A tyrosine on one of the target's strands, directly after a second tyrosine in a loop, is the landmark of this binding site. The target is a DUF971 domain-containing protein from an Ignavibacteria bacterium, and the binder is a 79-residue minibinder with two helices and a trailing loop.

Target: MAPIQIKIKEKKYLYIKWQDSTESSVRLTSLRRICPCAMCSEERLKQGKDYIPIYNDDQVAVLNVKMVGYYGINVHWKDGHKLGIYEYDLLRRIAEQQR

Starting binder: GEERRRFYEIIDIMYKTLKEIEKILLEQLKKIIKKSKKHKKKHKKKAKKLTKKLIKAEEIMLKFIELHQENGPDFVEID

Here is the predicted structure of the unmutated complex.
Amino acid sequence: MAPIQIKIKEKKYLYIKWQDSTESSVRLTSLRRICPCAMCSEERLKQGKDYIPIYNDDQVAVLNVKMVGYYGINVHWKDGHKLGIYEYDLLRRIAEQQR
Amino acid sequence: GEERRRFYEIIDIMYKTLKEIEKILLEQLKKIIKKSKKHKKKHKKKAKKLTKKLIKAEEIMLKFIELHQENGPDFVEID
């Protein structure tokens, strides 16, 4: 299910309105922690599952968000990470897991 | 039409194939990183080289999709 609206709110949340009019709000720290790009994946493999990162401001600041076909979104972080593709089901799972 | 539909089918096959290759390479990266925790700088270098290959594949995938996807409405806002 694809989004019909995406916003970065308060420099803290990725807001998503879906085609069925439901809404998701994802903390940018959660979004960065689960970033699927190769660099972030390597970091998680090195650090292990119990590691809790502490991010500086640039690591959780979003410069841009682009659609990737019908698959998901690509997020460009201020620290230069720009290759993560968050598929729509991943975004919904992240939103559901953070209360 | 049909030519556009076939083109999107090719893009879909390419995207899914690259994601599967990424999955396979990430499993290899996991094994190499596990070995590098024991000792060897050799394994750390192999892990870095593999990560660079993954990064390049991700760059190619994004660039290909951006060049060939239709412009959608601009509905992403950043405060």

All structures here are models, and every effect on binding is a computed estimate that no experiment has checked. Each trial mutates the baseline, the best binder so far.

Problem. A quick check on I55→W, in helix 2: gain, loss, or wash?

Solution. A predicted loss. Tryptophan lies against the target's M39 and L83, just as isoleucine does, but binder M61 loses the target's I85. The larger ring may nudge the helix away without finding a new partner. The baseline stands.

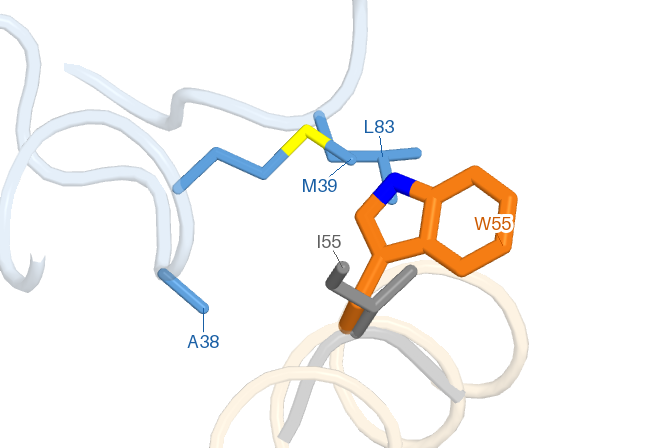
I55→W beside target A38, M39 and L83, with the old side chain gray, the new one orange and target residues blue. Here and below, any dashes link polar atoms that lie close in one sampled model; the text counts only contacts that most of the models share.

Problem. Can you tell whether E58→K/Q69→M/E77→N/D79→Y, in helix 2 and the tail, loses or gains affinity?

Solution. It loses a great deal of predicted affinity and is dropped. Binder E58 rests on the target's C37, A38 and L83 and hydrogen-bonds to the A38 backbone; lysine cannot accept that bond and only grazes the surface. Binder M69 gives up backbone hydrogen bonds for packing, while the tail loses its pairing with target I6 and I8 and its salt bridge to K7. Any of these losses could contribute.

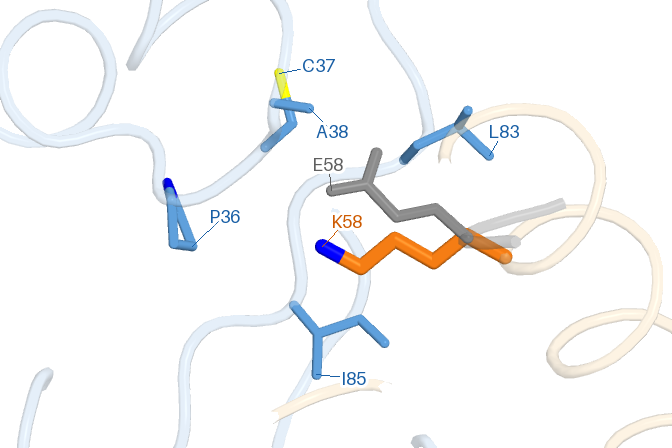
E58→K beside target P36, C37, A38, L83 and I85.

Problem. True or false: D74→N, in the tail, changes binding very little.

Solution. True, by prediction. Neither side chain makes lasting contact with the target, which may be why removing the charge hardly registers here. We keep the baseline.

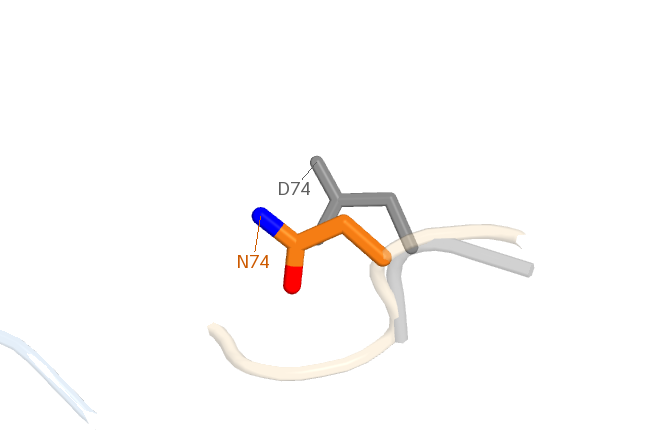
D74→N, with no target residue near enough to draw.

Problem. Now D12→L/E59→A/E77→K/D79→S, spanning both helices and the tail: gain, loss, or wash?

Solution. A computed wash, so it is not kept. The binder shifts its pose. Position 12 trades a hydrogen bond to target Y71 for packing on V68, and binder A59 still meets target L83. The tail again loses its backbone pairing and salt bridge, but helix 1 finds new contacts with target G69, Y71 and I85, which perhaps compensate.

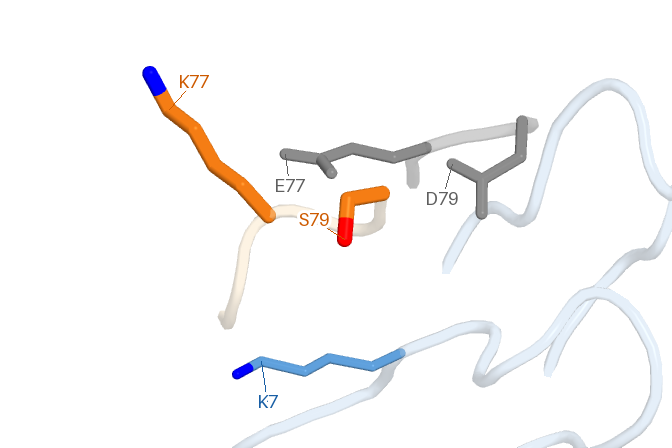
E77→K/D79→S near target K7, with the old binder overlaid on the new pose.

Problem. Does L26→M, in helix 1, lose or gain affinity against the baseline?

Solution. Neither, the model says. Leucine skims the target's S41 and L45, and the more flexible methionine settles on S41. That seems too small a difference to matter, and leucine stays.

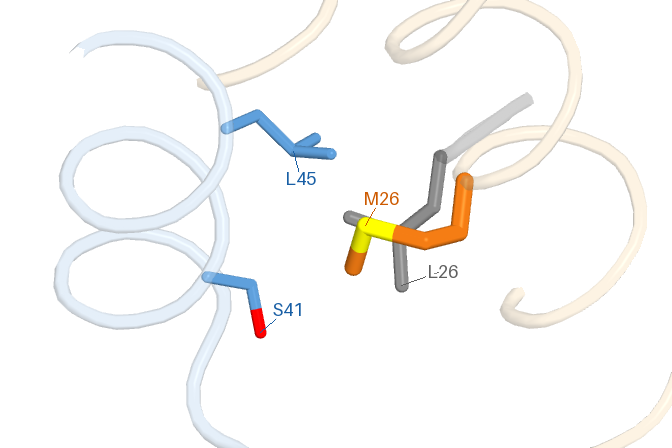
L26→M beside target S41 and L45.

Problem. True or false: Y8→H/E22→F/I65→L/H68→Q, across both helices, changes binding very little.

Solution. False; predicted binding improves, and this becomes the baseline. Binder positions 8 and 68, previously without steady partners, now both reach target Y70, with H8 forming a hydrogen bond. Binder F22 covers target A38, where glutamate only brushed P36. Binder L65 extends from target V68 to G69, Y71 and I85, with a backbone hydrogen bond to G69. Binder K19 also gains a salt bridge to target E87. Fuller coverage of the tyrosines and nearby nonpolar surface is a plausible reason, though no single mutation can claim the credit.

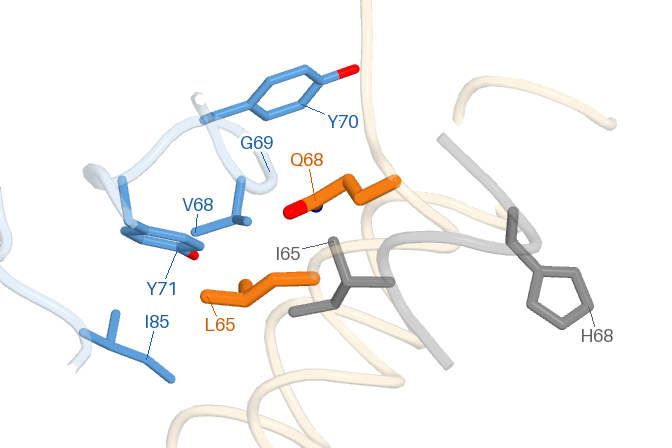
I65→L/H68→Q beside target V68, G69, Y70, Y71 and I85.

Problem. Take Q69→Y, in helix 2: gain, loss, or wash?

Solution. A predicted wash. In this baseline the glutamine only lightly meets target M67 and G69. Tyrosine lays its ring on M67, apparently for little return, and is not adopted.

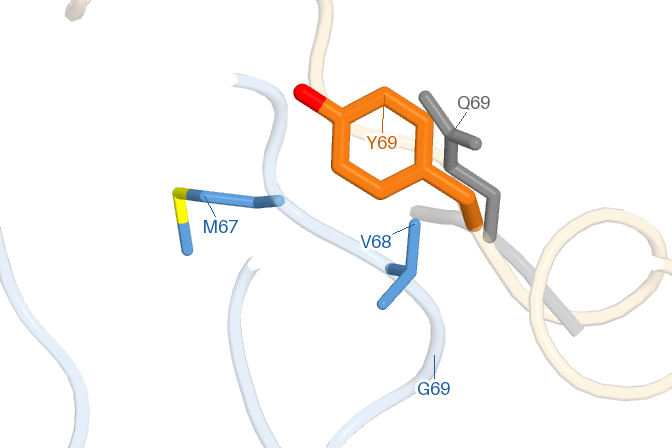
Q69→Y beside target M67, V68 and G69.

Problem. Can you say whether Y15→W, in helix 1, loses or gains affinity?

Solution. It loses affinity in the model, so tyrosine stays. Binder Y15 packs against target Y71 and donates a hydrogen bond to E87. Tryptophan touches Y71, I85 and E87 but lacks that bond, and binder D12 and K16 stop packing on Y71. The extra bulk seems to cost a well-placed hydroxyl and disturb its neighbors.

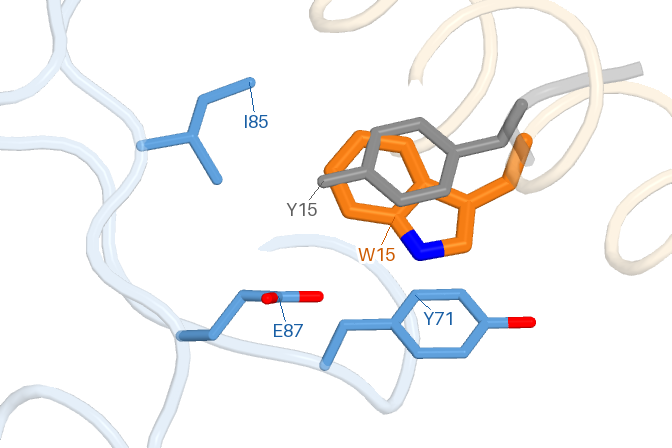
Y15→W beside target Y71, I85 and E87.

Problem. True or false: K30→R/P73→R/D74→Y/E77→D, in helix 1 and the tail, changes binding very little.

Solution. True, as computed, and the baseline remains. Binder R30 keeps lysine's contact with target L45. Position 73 lets go of target I6 and M67, while binder Y74 picks up M67. The shorter D77 loses both the salt bridge to target K7 and the backbone bond to I8. The tail appears to tolerate rearrangement.

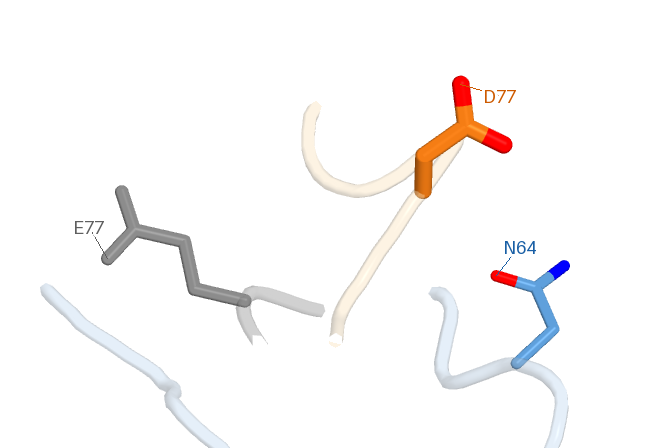
E77→D near target N64, with the old binder overlaid on the new pose.

Problem. And K30→R alone: gain, loss, or wash?

Solution. A wash in the prediction. Both side chains offer a hydrocarbon stem to target L45, and neither forms a salt bridge with the target. Lysine stays.

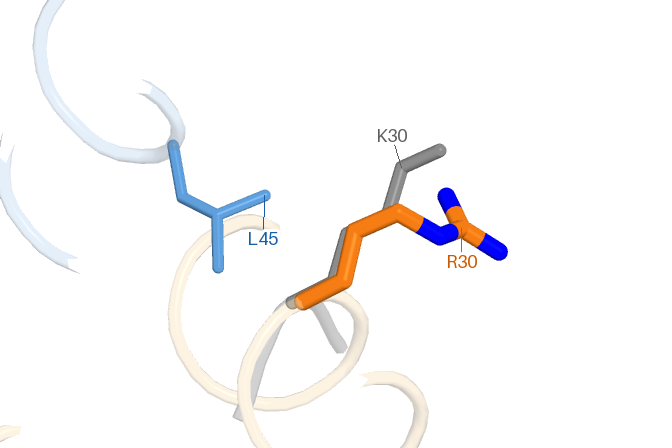
K30→R beside target L45.

Problem. Does D12→Y/Y15→L/K19→A/E77→D, in helix 1 and the tail, lose or gain affinity?

Solution. It loses heavily in the prediction and is discarded. The model cannot place this binder reliably, so we can read only what is removed: the side chains that hydrogen-bond to target Y71 and E87, and those that form salt bridges with E87 and K7. Since E77→D was tolerated in the ninth trial, suspicion falls on the helix 1 mutations as a group.

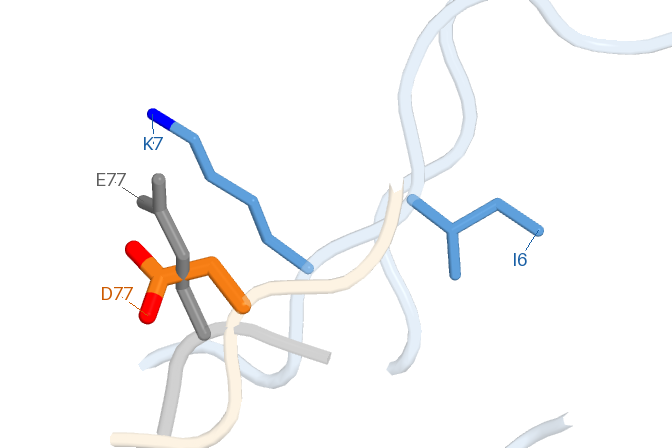
E77→D near target I6 and K7.

Problem. True or false: Y15→R/T51→K/Q68→I/G72→M, across both helices and the tail, changes binding very little.

Solution. False; predicted binding deteriorates sharply, and the baseline holds. Binder K51 gains a salt bridge to target E42, and binder I68 and M72 both lie against target G69 and Y70. But binder R15 lacks the hydrogen bond to target E87, and binder H8 and D12 lose theirs to target Y70 and Y71. Disruption along helix 1 may outweigh the gains, although these mutations cannot be judged separately.

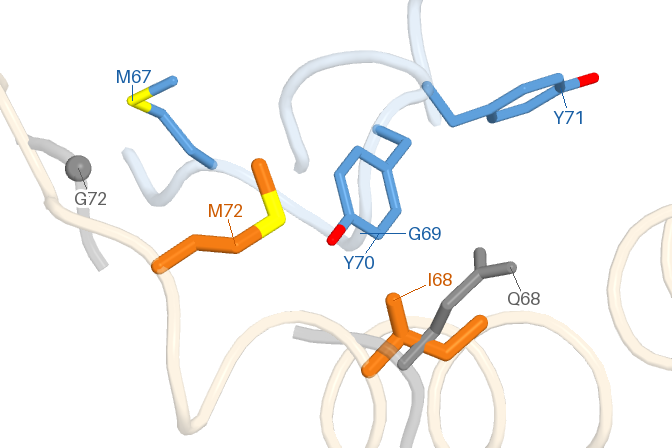
Q68→I/G72→M beside target M67, G69, Y70 and Y71.

Problem. Try G72→L, just past helix 2: gain, loss, or wash?

Solution. A predicted gain, giving a new baseline. Glycine has no side chain and merely brushes target M67, whereas leucine covers G69 and Y70. Binder V76 also reaches target K66. The added nonpolar packing probably outweighs what is lost, including binder H8's hydrogen bond to target Y70. Methionine reached the same patch in the previous trial, where its companions may have masked a benefit.

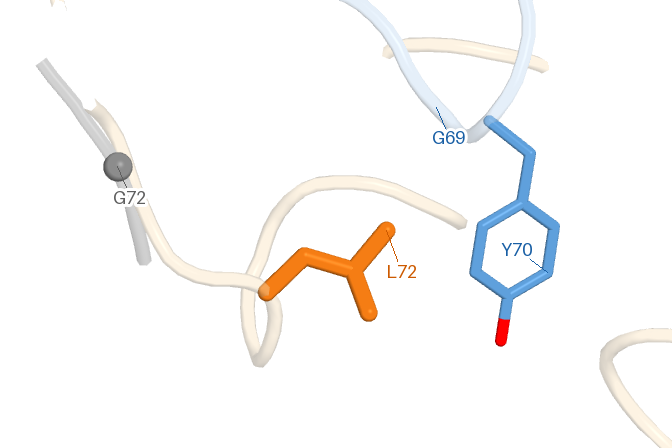
G72→L beside target G69 and Y70, with the old binder overlaid on the new pose.

Problem. On this baseline, does K30→R lose or gain affinity?

Solution. It loses predicted affinity, so lysine remains. Arginine still rests on target L45. Far away, binder Q69 slips off target M67 and V68, and binder L72 off G69, while binder F75 gains packing. The local contact does not explain why a previously neutral mutation now hurts.

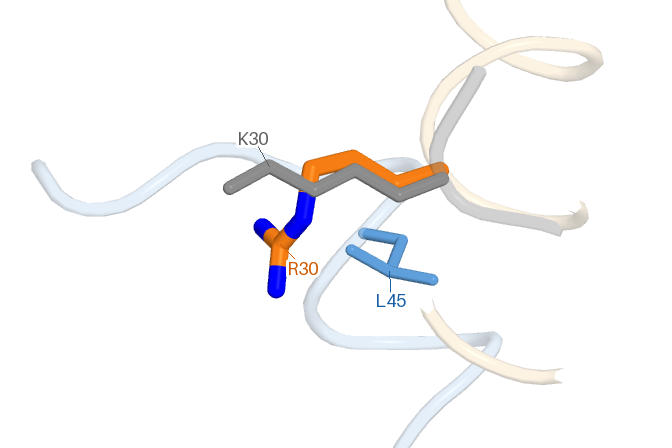
K30→R beside target L45.

Problem. True or false: on this same baseline, D74→N changes binding very little.

Solution. False; modeled binding improves, and the mutation joins the baseline. Both side chains only graze target M67, but binder E77 now packs against target Q5 and hydrogen-bonds to it. Removing a charge may let the tail settle differently. That explanation is tentative, since the same mutation was neutral on the starting binder.

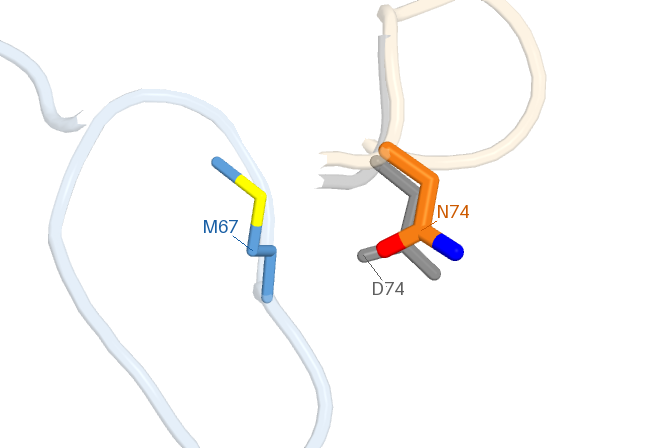
D74→N beside target M67.

Problem. Consider H8→Q/D12→M/E59→D/Q69→E, across both helices: gain, loss, or wash?

Solution. A large predicted loss, and it is set aside. Binder Q8 leaves target Y70, binder M12 touches target Y71 without a hydrogen bond, and the shorter D59 scarcely reaches target L83. Binder E69, lacking glutamine's donor group, loses the bond to the target's G69 backbone. Binder K16 and Q68 also lose contacts with the tyrosines. Loosening around that pair is a likely cause, but no one mutation is isolated.

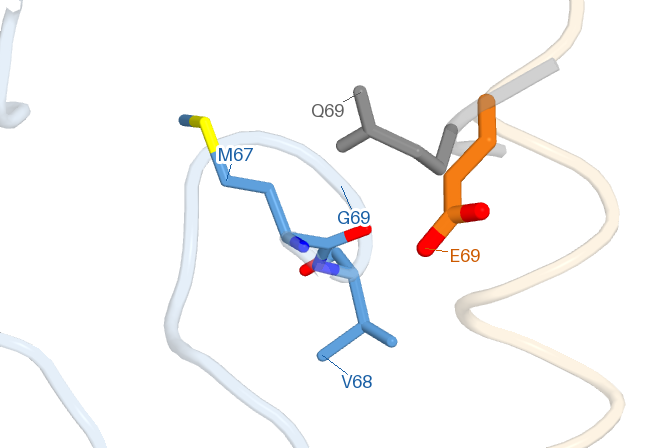
Q69→E beside target M67, V68 and G69.

The best design therefore carries Y8→H/E22→F/I65→L/H68→Q/G72→L/D74→N. It is predicted to bind far better than the start, with a confidently modeled interface.

Final binder: GEERRRFHEIIDIMYKTLKEIFKILLEQLKKIIKKSKKHKKKHKKKAKKLTKKLIKAEEIMLKFLELQQENLPNFVEID

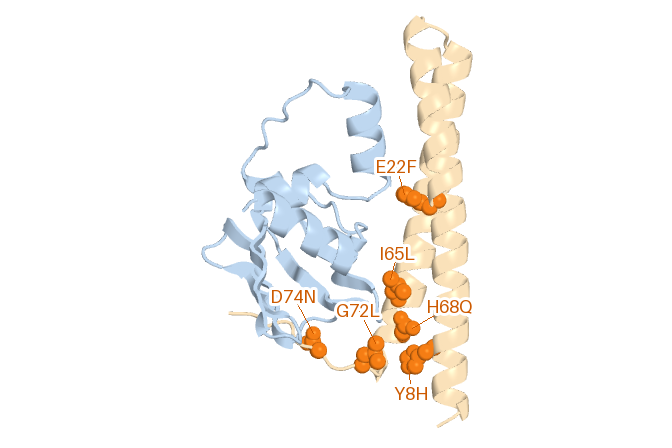
The final complex, target pale blue and binder pale orange, with side chains that differ from the start shown as orange spheres.

So what does this target want? The predictions favor close coverage of its G69, Y70 and Y71, supplied by leucines at binder positions 65 and 72 together with polar H8, D12 and Q68. They favor the binder's Y15 hydroxyl and K19 charge facing target E87, and an acceptor at binder 58 for the target's A38 backbone. Nonpolar side chains complete the modeled interface: binder F22 on target A38, L29 and I33 on target L45, L62 on target V68, L83 and I85, and F75 and V76 along the target's strands. Many of these are never tested alone. The tail is more forgiving, and its preference for asparagine at 74 depends on the baseline.

The predictions argue against tryptophan at binder 15 or 55, and arginine at 30 brings no benefit. They also disfavor combinations that reverse the charge at binder 58 or strip away the polar contacts with target Y71 and E87.